Scientist: How does an antibody grip a site where exposed aromatic rings lie beside a run of acidic side chains? That is the problem posed by this DUF1876 domain-containing protein from Catenulispora.

Target sequence: MQHVREWPIRLYFFEEDGQTQARVWLKPGATALEAVGEALCEPTDFDVPEIGDEVAAGRALVALGTKLLRSGEADVADLRGAPVHIDP

Starting antibody Fv: VH: QVQLQESGPGLVKPSETLSVTCTVSGGSIDDDLVIWGWIRQPPGKGLEWIGSIFQPGLPSYNPSLKSRVTISVDTSKNQFSLKLSSVTAADTAVYYCARLDLEKDERTGRFRLLGYIHWGQGTLVTVSS VL: DIQMTQSPSTLSASVGDSVTITCRASQSLRSSRAWYQQKPGKAPKLLIYKTTTRQSGVPSRFSGSGSGTEFTLTISSLQPDDFATYYCQQRRLFILTFGQGTKLEIK

Predicted structure:
């Protein structure tokens, strides 16, 4: 039987003051990570809400990816006893 | 109707951890259209938002308190809890739990945050030697 | 980091007066604004959310307005029940900040 490792990601979309706000959640282990992305996109007579969702989600996911890299840097630094930097 | 009731220790010694629990009745802690929050008020002073939790895994914390605060949910007891570590006299306050309601936009499927409509009565926690 | 300043700290007025309470943010960022009323020994009560929307059961003499860095609560034709403390609240990216409060006292 073959097993794969999975990390669930949840995205929630909110609307506030003419902005789409995406909140993303990830728990890869004991520590949960979250991030927020926003897009200035307001409904009009002709509205494509998916664009605001895409931009907000994209920004949230980039912010989450950055937090994962910073978490990885901290973990490596703890093991090695010296600071490290990990590029995207 | 939904009702919230705080249960706290009354007195906590400095440097210890303050713990308050909110019991929810007349509704479910697992409700997808709500956010559960903690607000405090030092005697004679203003309101301070401590934090909230959306779904069991998505807390938000006041940045000034974030390093000392944990909010958690116990679905089996229909409760959510606040822990505040390393307390000082400045943490003496009435602690409120509250529910923030969400509204779903039918056209876009997005959530809108309303406000804190349902509040507990508050419980005083004093930090003193 | 957004700081909020609520003014005045204390406001004296008579029944029948109209009063305005102001809340100013340090930056003009998109956010949501709310107003709460609190009487001694009681939990706060939501009056206004989304800057201008009255909560159910709130009399029409309460109105909210504002944009950019400034938002206001106006209470027209004050009633005896309106003498209380009022708090503005701002929400941005799921973080909430309350103003310092305005105590509305009978003159």
């Amino acid at each position: 039987m073959q097993h794969v490792r999975e990390w669930p990601i949840r995205l929630y979309f909110f609307e506030e003051d003419g902005q789409t706000q995406a909140r993303v959640w990830l728990k890869p282990g004991a520590t949960a990570l979250e991030a927020v992305g926003e897009a200035l996109c307001e409904p009009t007579d002709f509205d494509v809400p998916e664009i605001g969702d895409e931009v907000a989600a994209g920004r949230a996911l980039v912010a989450l990816g950055t937090k994962l890299l910073r978490s990885g840097e901290a973990d490596v630094a703890d093991l090695r006893g010296a600071p490290v930097h990990i590029d995207p | 109707q939904v009702q919230l009731q705080e249960s706290g220790p009354g007195l906590v010694k400095p440097s210890e951890t303050l713990s308050v629990t909110c019991t929810v009745s007349g509704g479910s802690i697992d409700d997808d259209l709500v956010i559960w929050g903690w607000i405090r008020q030092p005697p004679g002073k203003g309101l301070e938002w401590i934090g909230s939790i959306f779904q069991p895994g998505l807390p938000s914390y006041n940045p000034s308190l974030k390093s000392r605060v944990t909010i958690s949910v116990d679905t089996s007891k229909n409760q959510f809890s606040l822990k505040l570590s390393s307390v000082t006299a400045a943490d003496t306050a009435v602690y409120y739990c509250a529910r923030l309601d969400l509204e779903k936009d039918e056209r876009t499927g997005r959530f809108r945050l309303l406000g804190y409509i349902h509040w507990g009565q508050g419980t005083l926690v004093t930090v003193s030697s | 980091d957004i700081q909020m300043t609520q003014s005045p700290s204390t406001l004296s007025a008579s029944v029948g007066d109209s009063v305005t309470i102001t809340c100013r943010a340090s930056q003009s960022l998109r956010s949501s604004r709310a107003w709460y009323q609190q009487k001694p020994g009681k939990a706060p009560k939501l009056l206004i959310y989304k800057t201008t929307t009255r909560q159910s059961g709130v009399p029409s003499r309460f109105s909210g307005s504002g944009s950019g860095t400034e938002f206001t609560l106006t209470i027209s034709s004050l009633q005896p029940d309106d003498f209380a403390t009022y708090y503005c609240q701002q929400r941005r990216l799921f973080i909430l900040t309350f103003g310092q409060g305005t105590k509305l006292e009978i003159k």

Colleague: It has to satisfy both oily and charged surfaces. All structures and binding effects discussed here are computed, not measured. Numbering runs sequentially along each chain, without an antibody scheme. Binder residues are marked heavy or light, and the rest are the target's.

Scientist: Heavy P59 in CDR-H2 makes a backbone hydrogen bond to R23, and light L93 in CDR-L3 rests against Q21 and E38. Verdict on heavy P59→H with light L93→F?

Colleague: Beneficial, by prediction, so this variant becomes the reference, the design that edits build on and are compared with. The histidine keeps the R23 bond and adds bonds to E34. The phenylalanine spreads over F14, E15, E16 and Q19 through Q21, while its backbone bonds to E16. Broader packing and added hydrogen bonds may both contribute.

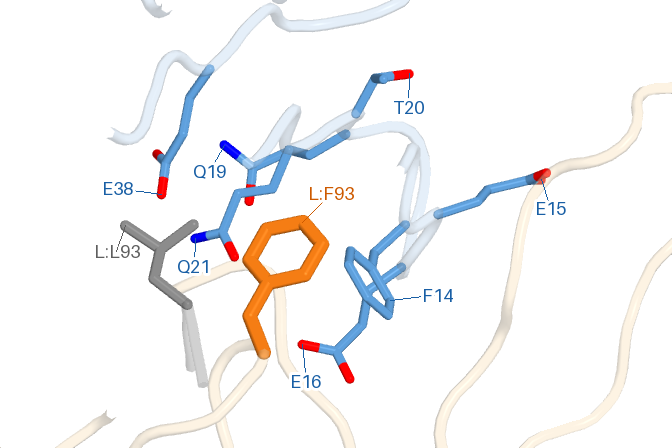
Light L93→F near target F14, E16, Q21 and E38, with the old side chain gray, the new one orange and target residues blue. Throughout, dashed lines are the polar contacts of just the one model drawn; a bond that most other predictions lack is treated as absent in the text.

Scientist: Heavy R107 in CDR-H3 has no stable contact, while light F93 covers that broad patch. Is heavy R107→Y with light F93→V an improvement or a regression?

Colleague: A predicted regression. The tyrosine only grazes P49, the valine touches just V36, and heavy H59 loses its E34 bonds. Valine is probably too small to replace the ring.

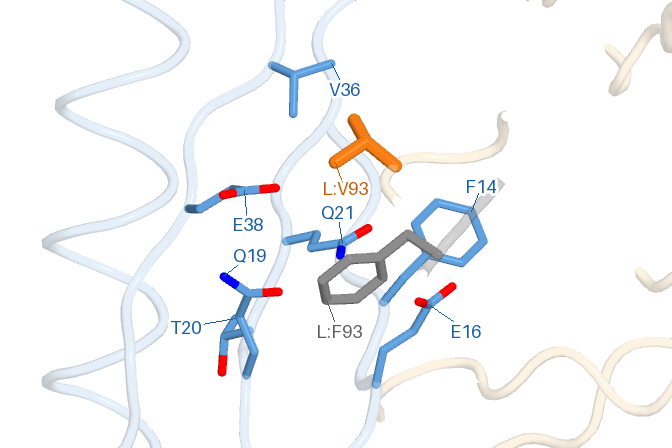
Light F93→V with target F14, E16, Q21 and V36.

Scientist: Heavy F111 in CDR-H3 lies against F14 and pairs its backbone with those of F13 and E15. Does heavy F111→K with heavy R107→W make a better binder?

Colleague: No, the prediction is a worse one. Lysine keeps those contacts and tryptophan finds no lasting partner, though heavy P56 leaves Y12. The contacts explain little here; placing a charge against F14 may be costly.

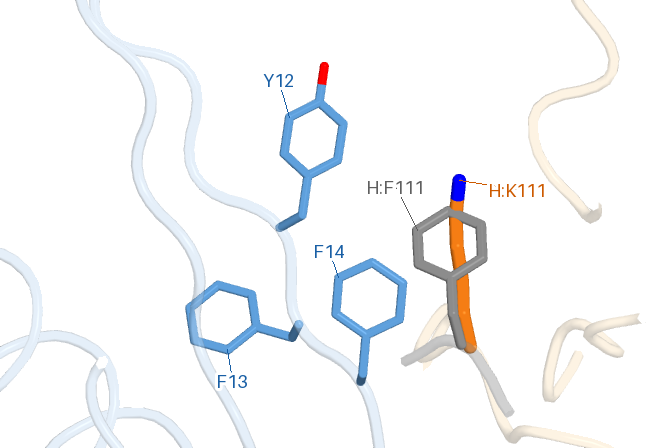
Heavy F111→K beside target Y12, F13 and F14.

Scientist: In CDR-L1, light R30 touches D17, Q19 and L40, and both it and light S31 hydrogen-bond to D17. Would you expect light R30→E with light S31→G to help engagement?

Colleague: No, predicted engagement is about the same, so the reference stays. Glutamate trades the arginine's contacts for a hydrogen bond to Q19. Glycine keeps the D17 bond, which needs only its backbone, and that may explain the tolerance.

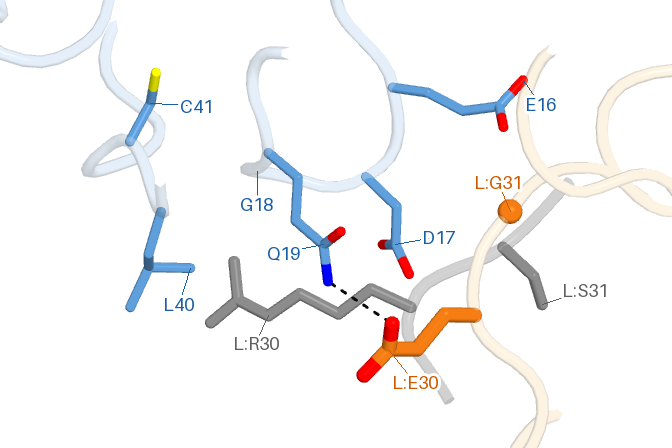
Light R30→E and light S31→G near target D17, Q19 and L40.

Scientist: Heavy G57 in CDR-H2 just brushes E34, and heavy D105 in CDR-H3 sits close to E15. Verdict on heavy G57→M with heavy D105→S?

Colleague: Beneficial in the model, and both edits enter the reference. Methionine lightly touches W25 and E34, serine skims E15, and heavy T108 gains a hydrogen bond to E15. Relief of repulsion between two carboxylates is a plausible reason, though neither edit is isolated.

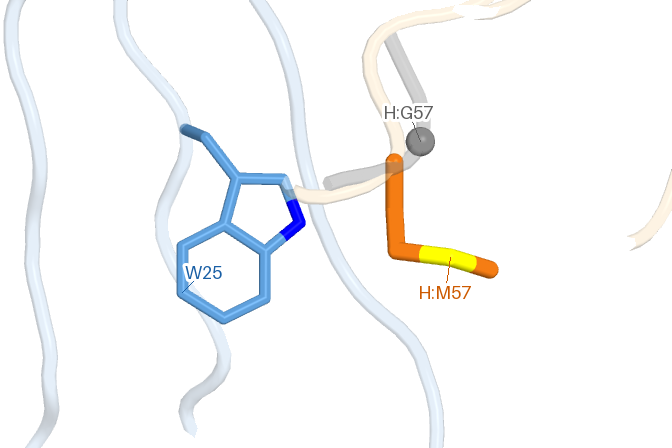
Heavy G57→M beside target W25.

Scientist: Given those faint contacts with W25, E34 and E15, is heavy M57→N with heavy S105→R an improvement or a regression?

Colleague: A regression, as computed. Asparagine bonds to Y12 and lies against W25, and arginine forms a salt bridge with E15. However, heavy T108 loses E15, and heavy R107 loses a salt bridge it makes with D47 in the reference. The long arginine may unsettle its own loop.

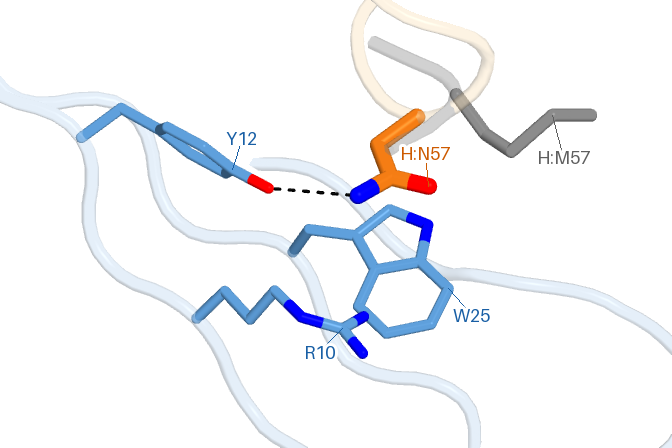
Heavy M57→N with target R10, Y12 and W25.

Scientist: Heavy R110 in CDR-H3 lies along F13 and F14, forms salt bridges with E15 and D53, and bonds to T20 and the P49 backbone. Light F94 in CDR-L3 touches F14 and R23. Does heavy R110→V with light F94→Y improve binding?

Colleague: No, predicted binding is far worse. Tyrosine keeps the ring's contacts, but valine retains only packing against F13, F14 and E15. Losing the arginine's polar network is the likelier cause.

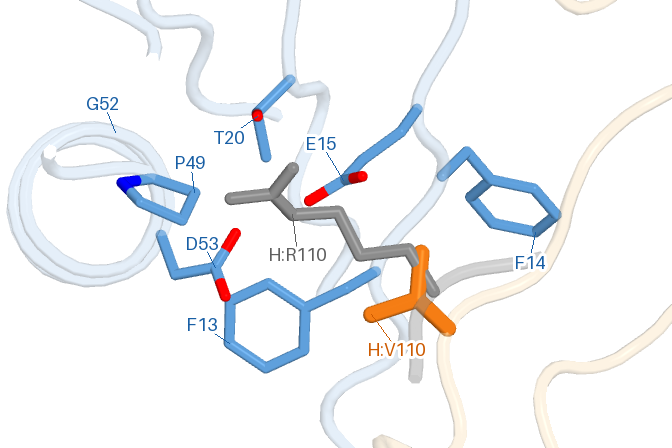
Heavy R110→V among target F13, E15, T20, P49 and D53.

Scientist: Heavy R112, in the same loop, also forms a salt bridge with E15. Would you expect heavy R110→E with heavy R112→W to help?

Colleague: No, it is expected to hinder engagement severely. Glutamate still touches F13 but brings negative charge close to E15 and D53, while tryptophan hardly reaches E15. Attraction has apparently turned into repulsion.

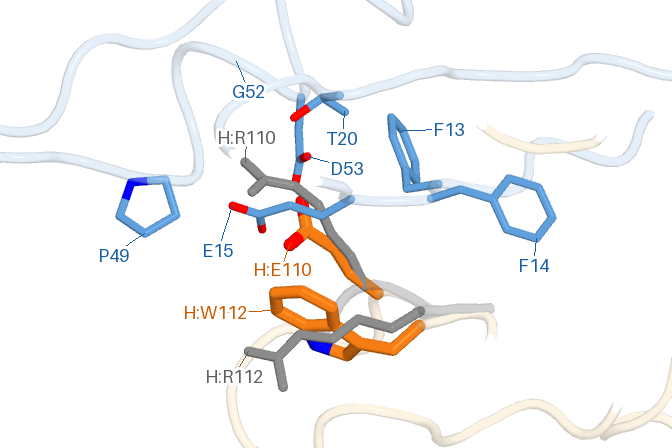
Heavy R110→E and heavy R112→W near target F13, E15 and D53.

Scientist: Heavy S105 skims E15, the salt-bridge partner of heavy R112. Verdict on heavy S105→Y with heavy R112→K?

Colleague: Strongly detrimental, by prediction. Tyrosine hydrogen-bonds to E15, but lysine fails to keep the salt bridge, heavy T108 loses E15 and heavy R107 loses D47. Those last two losses also accompany arginine at heavy 105, so bulk there may be part of the trouble.

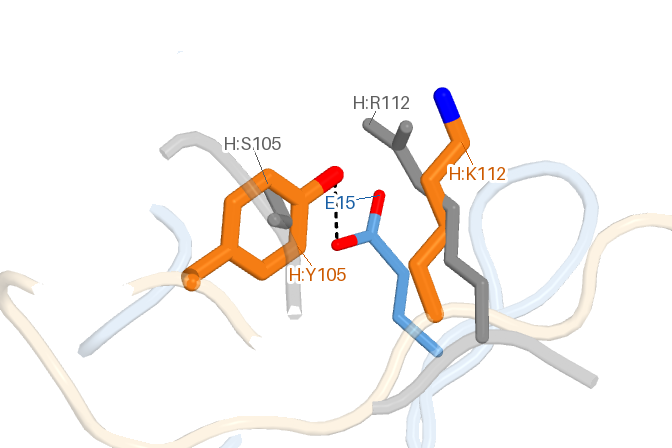
Heavy S105→Y and heavy R112→K around target E15.

Scientist: Heavy L113 in CDR-H3 rests on F14. Is heavy L113→I, together with heavy S105→R beside E15, an improvement or a regression?

Colleague: A modelled regression. Isoleucine moves from F14 to E16 and pairs its backbone with that of E15. Arginine again bridges to E15 while heavy T108 and heavy R107 lose the same partners. A new salt bridge seemingly cannot repay what this variant gives up.

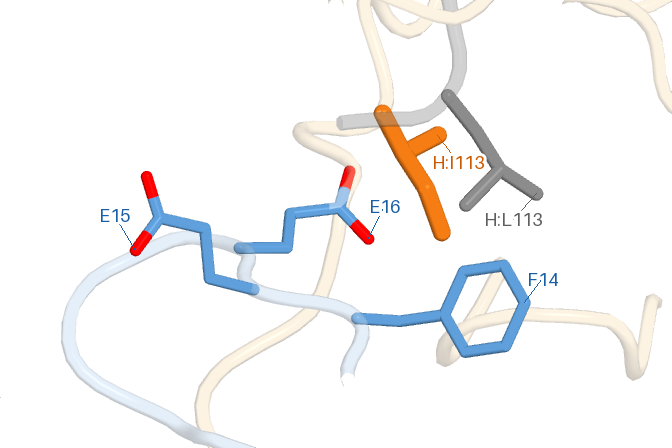
Heavy L113→I with target F14, E15 and E16.

Scientist: Heavy D31 in CDR-H1 has no lasting contact, and heavy F111 touches F14 between its backbone bonds to F13 and E15. Does heavy D31→E with heavy F111→L make a better binder?

Colleague: Yes, it is predicted to, and this becomes the reference. Leucine preserves the bonds and the packing, while glutamate stays out of contact. Heavy R107 switches from D47 to F46, and light S31 regains a backbone bond to D17. Leucine may fit the loop better while staying nonpolar, but the contacts leave the cause open.

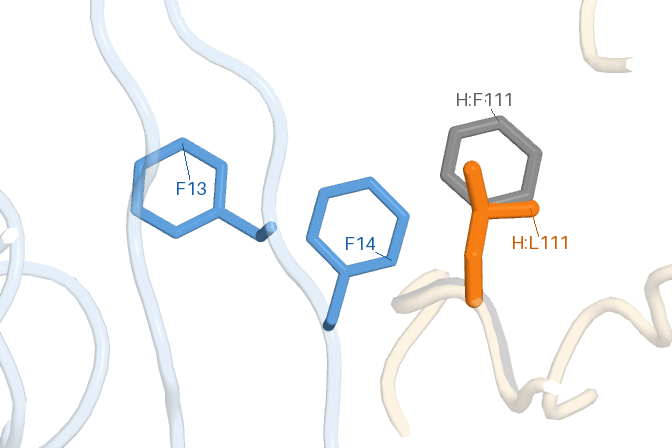
Heavy F111→L beside target F13 and F14.

Scientist: Heavy V34 in CDR-H1 has no consistent partner. Light S32 in CDR-L1 touches E16 and bonds to it through the backbone. Would you expect heavy V34→H with light S32→N to help?

Colleague: No, modelled engagement seems unaffected, and neither edit is kept. Histidine finds no partner either, and asparagine still touches and hydrogen-bonds to E16. It looks like an even exchange.

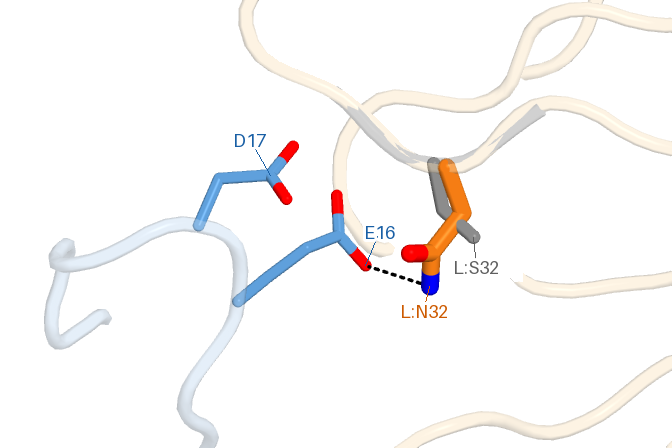
Light S32→N near target E16 and D17.

Scientist: Take light S32→N beside E16 again, now with heavy L113→E, replacing the leucine that covers F14. Verdict?

Colleague: Strongly detrimental in the prediction. Asparagine behaves as before, but glutamate makes no stable contact, and heavy S105 loses a hydrogen bond to E15. Since the light edit is tolerated in the previous variant, suspicion falls on the glutamate, which removes nonpolar cover from F14 and adds negative charge near an acidic strand.

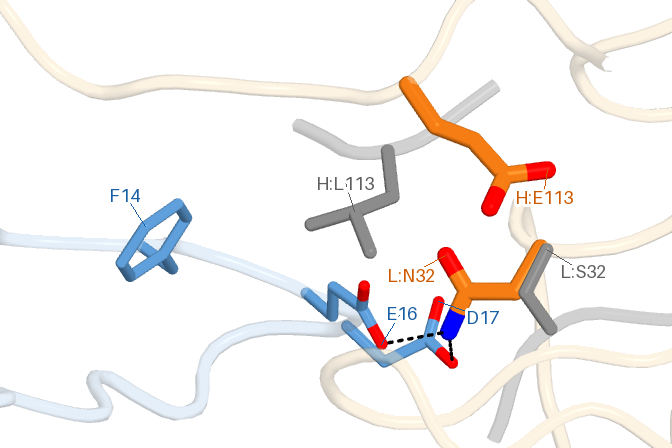
Light S32→N and heavy L113→E with target F14, E16 and D17.

Scientist: Heavy S60 in CDR-H2 hydrogen-bonds to R23, and heavy R112 pairs with E15. Is heavy S60→E with heavy R112→K an improvement or a regression?

Colleague: Neither; it is predicted to perform on par, so the reference stands. Glutamate gains a salt bridge to R23, while lysine touches E15 without one. Gain and loss may cancel, or both may be small. Either way, lysine at heavy 112 does not always bring a large penalty.

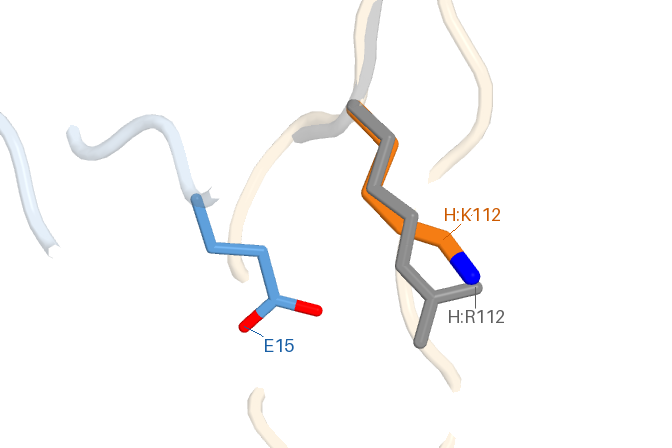
Heavy R112→K beside target E15.

Scientist: Heavy R107 now leans on F46 and bonds to its backbone, while heavy R110 holds E15, D53, T20 and P49. Does heavy R107→V with heavy R110→W make a better binder?

Colleague: No, a far worse one, as computed. Valine lets go of F46. Tryptophan touches E15, P49 and D53 and even hydrogen-bonds to D53, but both salt bridges are gone. Size probably cannot substitute for charge here.

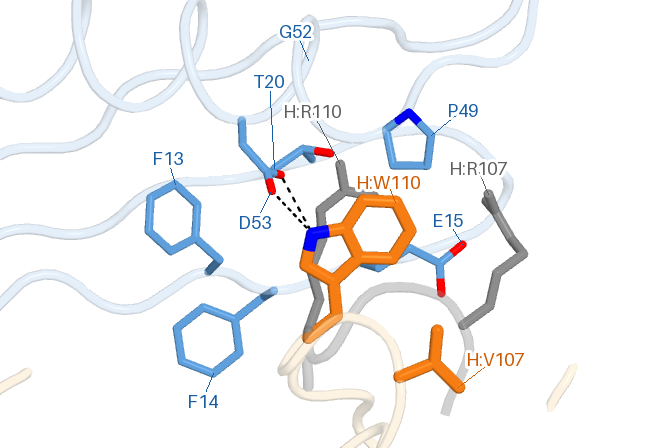
Heavy R110→W and heavy R107→V with target E15, P49 and D53.

Scientist: With heavy S60 bonded to R23 and heavy R110 in that same network, would you expect heavy S60→T with heavy R110→A to help?

Colleague: No, predicted engagement falls sharply. Threonine keeps the R23 bond, whereas alanine merely touches F13 and E15, and heavy R107 loses F46. Every replacement of heavy R110 fares far worse, whatever edit accompanies it, which strongly suggests that this arginine is an anchor.

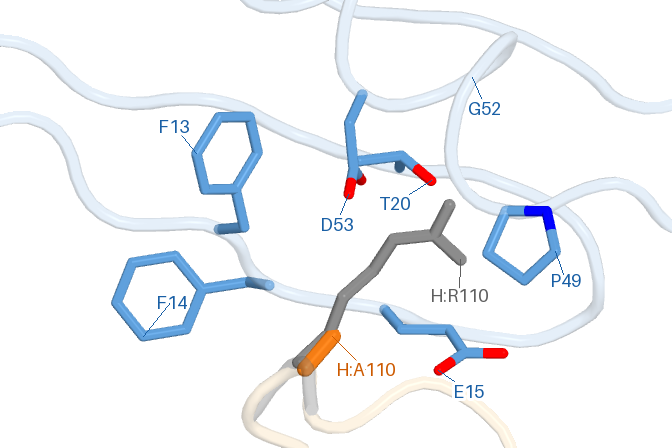
Heavy R110→A among target F13, E15, T20 and D53.

Scientist: Which design comes out best overall?

Colleague: The one carrying heavy D31→E, G57→M, P59→H, D105→S and F111→L, plus light L93→F. It is predicted to bind far better than the start, with a confidently modelled interface.

Its sequence: VH: QVQLQESGPGLVKPSETLSVTCTVSGGSIDEDLVIWGWIRQPPGKGLEWIGSIFQPMLHSYNPSLKSRVTISVDTSKNQFSLKLSSVTAADTAVYYCARLDLEKSERTGRLRLLGYIHWGQGTLVTVSS VL: DIQMTQSPSTLSASVGDSVTITCRASQSLRSSRAWYQQKPGKAPKLLIYKTTTRQSGVPSRFSGSGSGTEFTLTISSLQPDDFATYYCQQRRFFILTFGQGTKLEIK

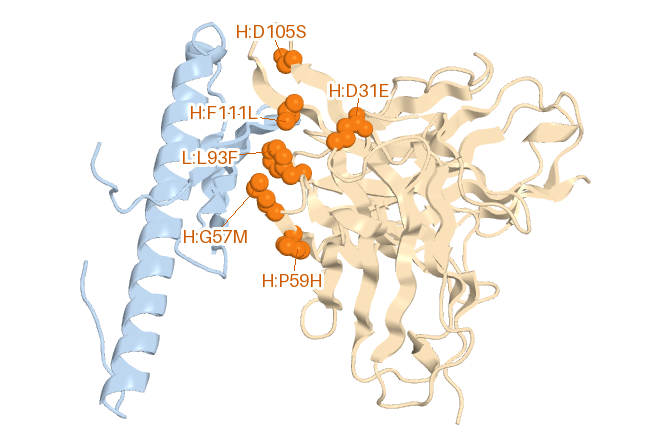
The final complex, with the target pale blue, the binder pale orange and side chains that differ from the start as orange spheres.

Scientist: So what does this target want from a binder?

Colleague: The edits come in pairs, so individual preferences are inferences. Most clearly, the predictions favor arginine at heavy 110, spanning E15 and D53. Around E15 they also favor a small, neutral residue at heavy 105, a hydrogen bond from heavy T108 and, less decisively, arginine at heavy 112.

Around F14 they favor nonpolar cover: leucine at heavy 111, whose backbone pairs with the target strand, leucine at heavy 113, and phenylalanine at light 93, alongside heavy F54 and light F94. Histidine at heavy 59 adds bonds to E34, while light R91 and light R92, never varied, pair with E16 and E38. CDR-L1 appears more forgiving.

The predictions argue against acids facing the acidic strand at heavy 105, 110 or 113, lysine at heavy 111, a small side chain at light 93, and bulk at heavy 105 that gains a bond at its neighbours' expense.